Client: My target is a bacterial protein containing a group II intron maturase-specific domain, and my binder is a nanobody.

Target sequence: MTGSSLADLAREINPIVRGWIGYYGRFYPSELVKSLKRINHYLMRWAMQKYKRLRRRRMRAWDGLGKAARLYPGLFAHWKLVRP

Starting nanobody: QVQLVESGGGLVQAGGSLRLSCAASGFTSRYTINGWYRQAPGKEREFVAAIISRLGVTYYADSVKGRFTISRDNAKNTVYLQMNSLKPEDTAVYYCAVLTSESYGGGDLYYYWGQGTQVTVSS

In silico complex, binder last:
């Protein structure tokens, strides 16, 4: 379990998430929103796996992710469309 | 060098099932968009399904929703297309594709394509 920050993860996935939005976003907006919400759930689970304090605390992980999105609304490419 | 090899095509009766596989090598990124496309004789290539690797986010063409399922085995770097309730209209060459960004930071996505596998659904 080599440590990666949330910012490192954002840098790694943002190009592909931008591609997903760009290729599918204009055709099926409601399906796009659903898919982007699933990305936020992935991020919540990632945080729970990475931090021992959060392993059994789904709501704390979700709350922490929401605070990060309010502080850094541009961190993940999809957060301007769907925030946790 | 990215290479994609499809398998699992064949001849099947209407109502039947097939499972296509797409094995990838020459990995360039942990997060990619894997897709299936198809081309029937005399028609343009059309989108079938896509998945973002590791994230598990999927998307389907309306014509296959509820009948086809895309999935990925991350350990094997293999993408599958489970095709159920097949119709003669599903007859086509099926191609897998990978969209990935170049690691040096352009942000542009590049497509890599497999050779295709024939699916024939008899009536």
């Amino acid at each position: 379990m080599t440590g990666s920050s949330l910012a490192d993860l954002a840098r790694e996935i943002n190009p592909i998430v931008r591609g997903w939005i760009g290729y599918y976003g204009r055709f099926y907006p409601s399906e796009l929103v659903k898919s982007l919400k699933r990305i936020n759930h992935y991020l919540m689970r990632w945080a729970m796996q990475k931090y021992k304090r959060l392993r059994r605390r789904r709501m704390r992980a979700w709350d922490g992710l929401g605070k990060a999105a309010r502080l850094y609304p541009g961190l993940f490419a999809h957060w301007k469309l769907v925030r946790p | 060098q990215v290479q994609l090899v499809e398998s699992g095509g064949g001849l099947v009766q209407a109502g039947g099932s097939l499972r296509l596989s797409c094995a990838a090598s020459g990995f360039t990124s942990r997060y990619t968009i894997n897709g299936w496309y198809r081309q029937a004789p005399g028609k343009e290539r059309e989108f079938v399904a896509a998945i973002i690797s590791r994230l598990g986010v999927t998307y389907y063409a309306d014509s296959v929703k509820g009948r086809f399922t895309i999935s990925r085995d991350n350990a094997k770097n293999t993408v599958y297309l489970q095709m159920n309730s097949l119709k003669p209209e599903d007859t086509a060459v099926y191609y897998c594709a990978v969209l990935t960004s170049e690691s040096y930071g352009g942000g542009d996505l590049y497509y890599y394509w497999g050779q295709g596998t024939q699916v024939t659904v008899s009536s």

What is the site like?

Consultant: It is mostly helical, with aromatic target residues (W20, Y23, Y24, Y42), aliphatic ones (L9, I13, I16, I39) and charges such as E12, E31 and R38. Numbering runs sequentially along each chain, without an antibody scheme. All structures and outcomes here are computed, not measured. Each step is compared with the reference, the best design so far.

Client: Should T32S be considered a gain-of-binding variant?

Consultant: No, it is predicted to lose binding. T32 in CDR1 only grazes the target's I16, yet removing its methyl group leaves no reliable pose. So faint a contact hardly explains that.

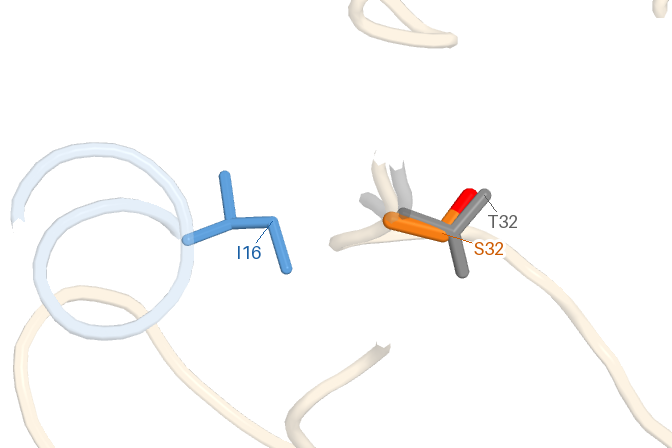
T32S overlaid on the earlier pose near target I16, with the old side chain gray, the new orange and target residues blue. In every panel, a dashed line is a polar contact in that particular model; the discussion ignores those that don't recur across predictions.

Client: How does S101P change affinity?

Consultant: The prediction is that it lowers it. S101 in CDR3 has no stable target contact, and the proline variant cannot be placed confidently. Proline may restrict the loop's shape.

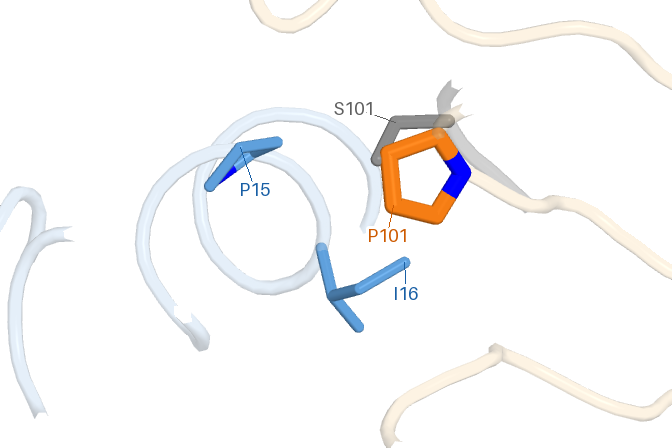
S101P with target P15 and I16.

Client: Does L99R weaken binding?

Consultant: No, it is predicted to strengthen it greatly, and becomes the reference. L99 in CDR3 rests against the target's Y23, whereas arginine only brushes I16, G19 and Y23. A long, charged side chain may suit a partly exposed position, but these contacts don't account for the gain.

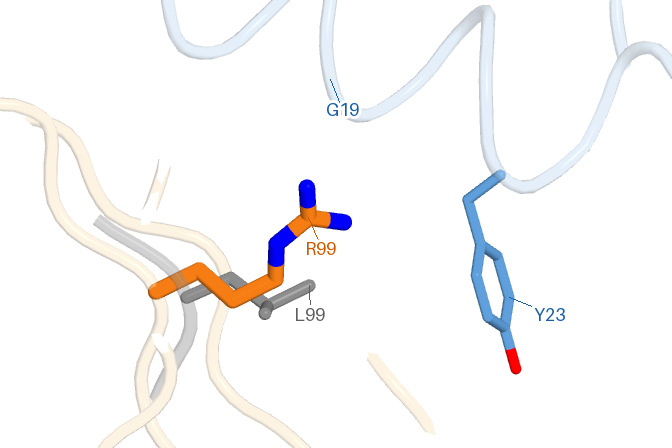
L99R with target G19 and Y23.

Client: Does I52T represent an improvement?

Consultant: No, a large predicted regression. I52 in CDR2 lies against the target's W20, and with threonine no dependable pose emerges. A smaller, more polar side chain probably covers the indole ring poorly.

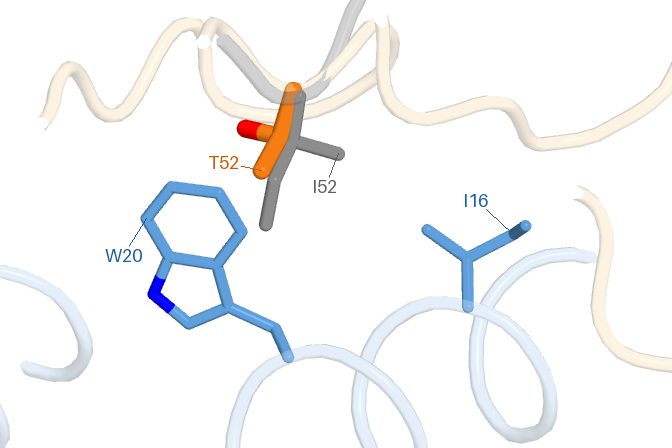
I52T overlaid on the earlier pose, with target I16 and W20.

Client: How does I52Q alter recognition of the target?

Consultant: Predicted recognition worsens sharply, again without a trustworthy pose. Glutamine is longer than threonine but also polar, so the two results suggest that the target's W20 needs a hydrophobic partner here.

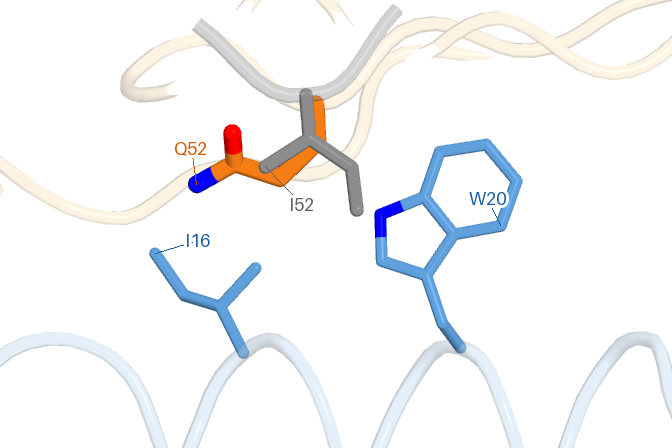
I52Q with target I16 and W20.

Client: Is binding worse or better with Y59A?

Consultant: Better, as modelled, and it joins L99R in the reference. Y59 in CDR2 contacts the target's W20, Y24 and Y28, while alanine keeps only W20. The tyrosine may crowd this aromatic cluster, so that a methyl group fits more comfortably despite touching less.

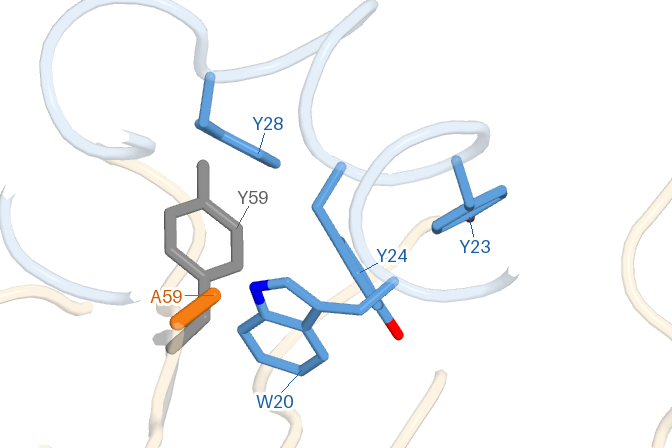
Y59A with target W20, Y23, Y24 and Y28.

Client: On this reference, should T32S be considered a gain-of-binding variant?

Consultant: No, predicted binding is neutral, so T32 stays. Both side chains skim the target's I16, and the binder's I52 now meets I16 too. The earlier penalty seems to depend on the surrounding design.

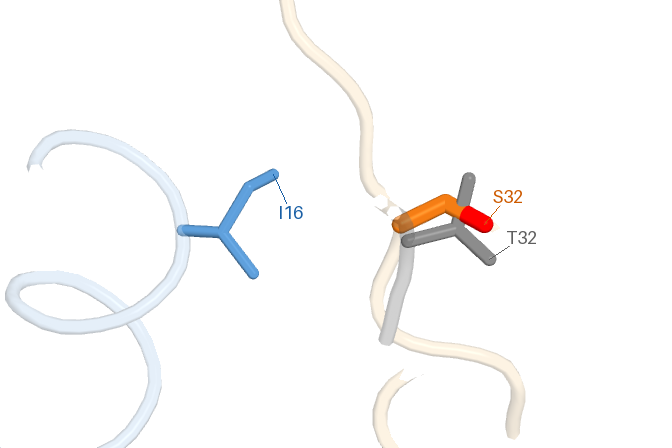
T32S with target I16.

Client: How does A50W change affinity?

Consultant: It is expected to lower it greatly. A50 in CDR2 sits against the target's W20 and Y24. Tryptophan adds Y23, and the binder's S101 reaches I16, but framework F47 loses the target's Y24. The bulky ring probably disrupts a close fit.

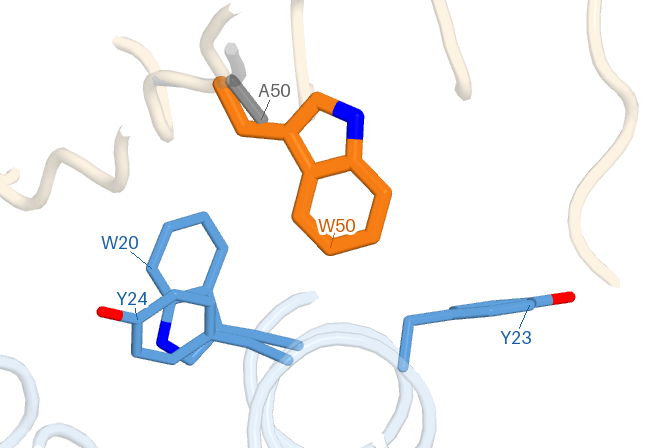
A50W with target W20, Y23 and Y24.

Client: Does Y111D weaken binding?

Consultant: No, predicted binding looks unaffected, and the reference stands. Y111 in CDR3 has only a glancing contact with the target's Y24. Aspartate drops it, while the binder's S101 gains I16. The ring appears dispensable.

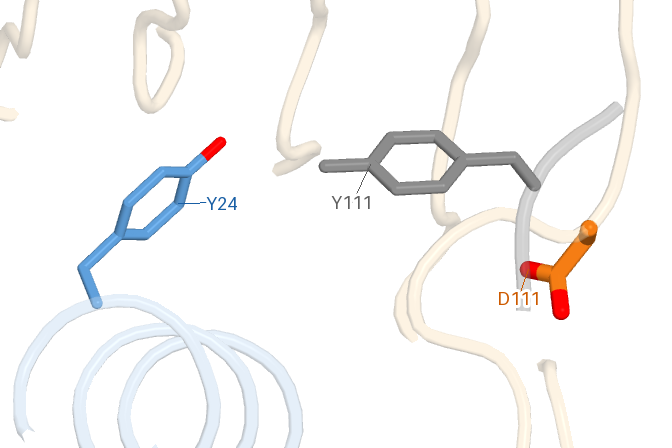
Y111D with target Y24.

Client: Does G107H represent an improvement?

Consultant: No, computed binding is neither better nor worse, so G107 stays. Neither residue holds a contact with the target from this part of CDR3, which presumably has room to spare.

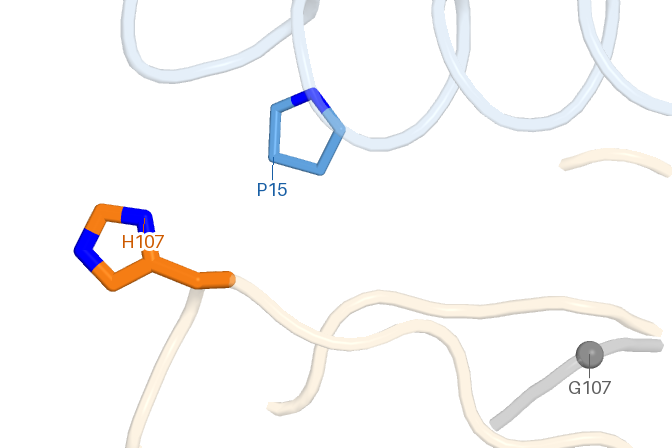
G107H near target P15, with the old binder overlaid on the new pose.

Client: How does G56D alter recognition?

Consultant: Predicted recognition is unchanged, and it isn't kept. G56 in CDR2 hydrogen-bonds through its backbone to the target's R38. Aspartate retains that bond and adds packing and a salt bridge with R38, while the binder's A59 gains Y24. The cost of stripping water from both charges may cancel the benefit.

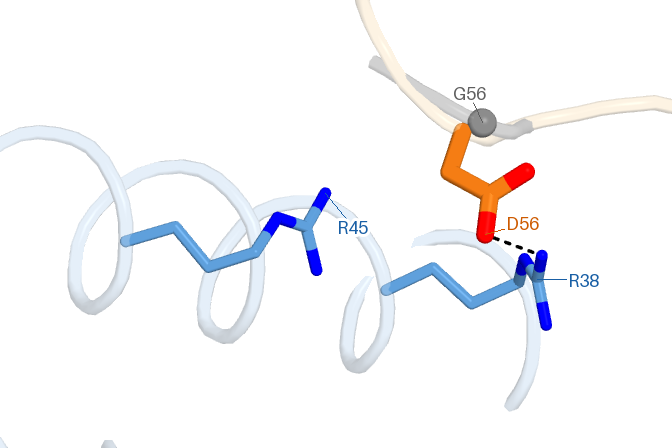
G56D with target R38 and R45.

Client: Is binding worse or better with L55P?

Consultant: Much worse, in the prediction. L55 in CDR2 nestles against the target's I39 and Y42, but proline keeps only Y42. The binder's A50 also loses Y24, and its V57 loses I39. Proline probably covers too little of the patch and may distort the loop.

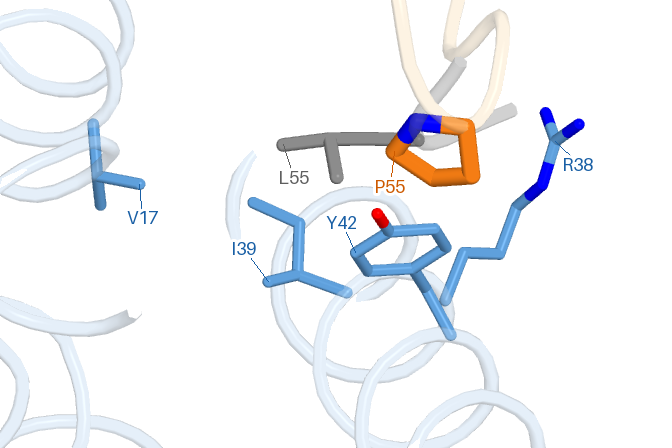
L55P with target V17, R38, I39 and Y42.

Client: Should L55D be considered a gain-of-binding variant?

Consultant: No, it is predicted to lose binding heavily, and no convincing pose remains. Aspartate puts a charge where leucine meets the target's I39 and Y42, and burying it against that nonpolar surface is likely costly.

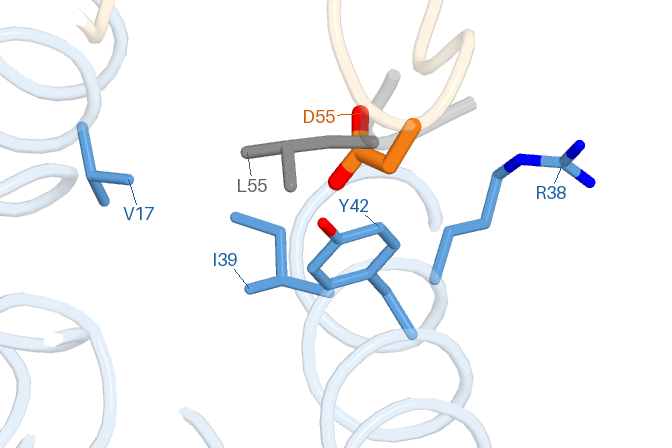
L55D overlaid on the earlier pose, with target V17, R38, I39 and Y42.

Client: How does Y31V change affinity?

Consultant: The modelling suggests it lowers it. The binder's Y31 in CDR1 spans the target's L9, E12, I13 and Y42, and hydrogen-bonds to Y42. Valine touches just E12 and I16. Both the ring's reach and its hydroxyl may matter, but this substitution cannot separate them.

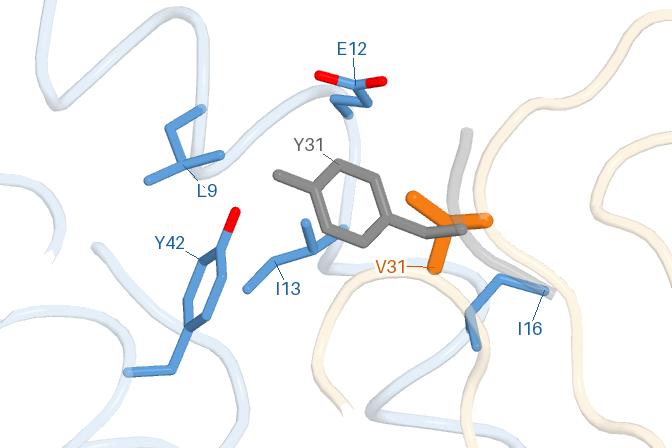
Y31V with target L9, E12, I13, I16 and Y42.

Client: Does S101N weaken binding?

Consultant: No, computed binding looks unaffected, so S101 stays. In this reference, serine lightly touches the target's P15 and I16. Asparagine presses more firmly on I16, which the binder's I52 also picks up. This peripheral position seems to accept either small polar residue.

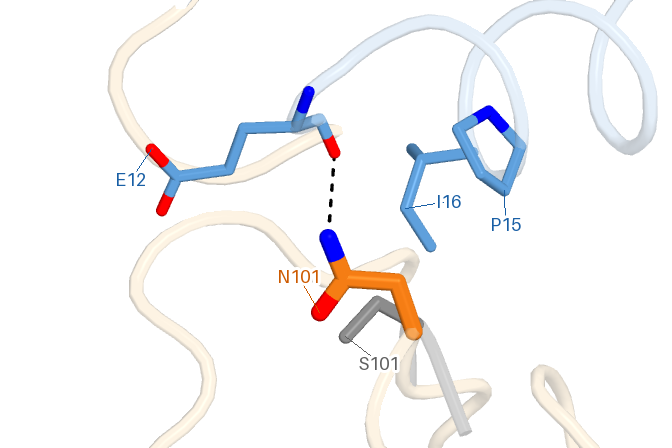
S101N with target E12, P15 and I16.

Client: Does L55I represent an improvement?

Consultant: Yes, a predicted improvement, carried into the reference alongside L99R/Y59A. Isoleucine keeps leucine's partners, the target's I39 and Y42, while the binder's V57 trades I39 for R38. Branching nearer the backbone may fit this hydrophobic patch better, though the contacts don't settle it.

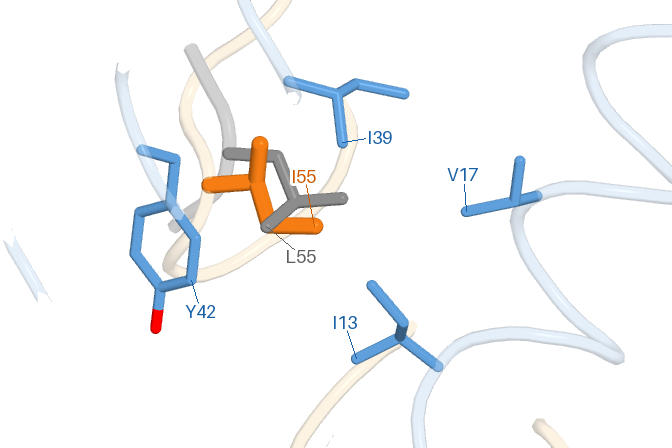
L55I with target I13, V17, I39 and Y42.

Client: How does G106S alter recognition?

Consultant: Modelled recognition is unchanged, and G106 stays. This CDR3 position makes no lasting target contact with either residue. The binder's S101 gains the target's P15 and its F47 loses Y28, with no apparent net effect.

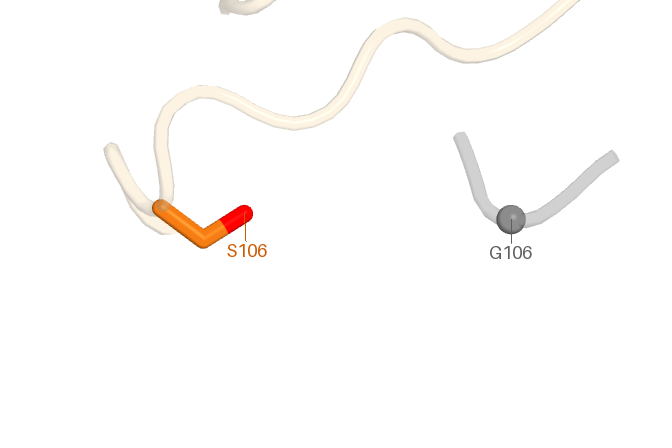
G106S, with the old binder overlaid on the new pose and no target residue near enough to draw.

Client: Is binding worse or better with I55V?

Consultant: Neither, by prediction, so I55 remains. Valine still contacts the target's I39 and Y42, while the binder's S101 again gains P15 and its F47 loses Y28. Valine shares isoleucine's early branch, suggesting that shape and hydrophobicity count for more than the extra carbon.

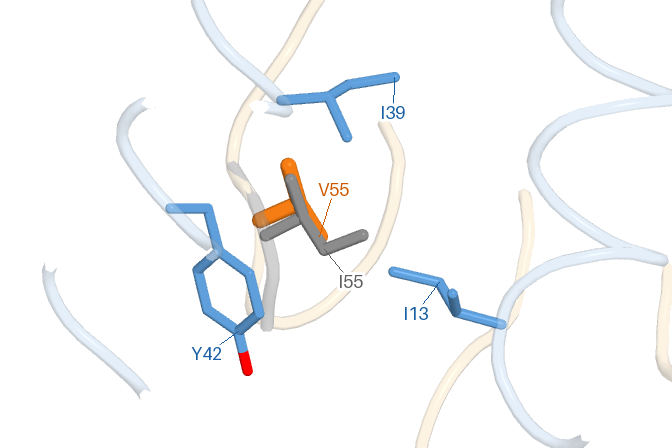
I55V with target I13, I39 and Y42.

Client: Which design is best overall?

Consultant: L55I/Y59A/L99R, which is predicted to bind far better than the start, although its modelled interface is only moderately certain.

Final nanobody: QVQLVESGGGLVQAGGSLRLSCAASGFTSRYTINGWYRQAPGKEREFVAAIISRIGVTAYADSVKGRFTISRDNAKNTVYLQMNSLKPEDTAVYYCAVRTSESYGGGDLYYYWGQGTQVTVSS

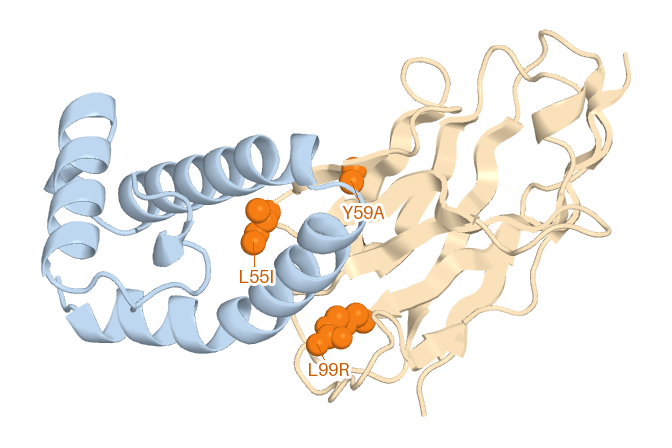
The final complex, with the target pale blue, the binder pale orange and the substituted side chains as orange spheres.

Client: What does this target want from a binder?

Consultant: The predictions favor hydrophobic cover for the target's W20, supplied by the binder's I33, A50, I52, V57 and A59, with isoleucine at 52 and small side chains at 50 and 59. They favor isoleucine or valine at binder position 55 against the target's I39 and Y42, and tyrosine at 31 to reach L9, E12, I13 and Y42. Arginine at binder position 99 brings the largest predicted gain, for reasons the contacts leave open.

Around that core, the binder's F47 meets the target's Y24 and Y28, its L109 lies against G19 and Y23, and its Y37 hydrogen-bonds to Y23. The binder's R30 and K65 form salt bridges with the target's E12 and E31, respectively. None of these binder positions is varied here, so their importance is uncertain.

The predictions disfavor polar residues at binder position 52, tryptophan at 50, valine at 31, aspartate or proline at 55 and, at least in the starting design, proline at 101. Positions 106, 107 and 111 tolerate the substitutions tried, and a salt bridge from 56 adds no predicted benefit. On this surface, a well-fitting side chain appears to matter more than additional contacts.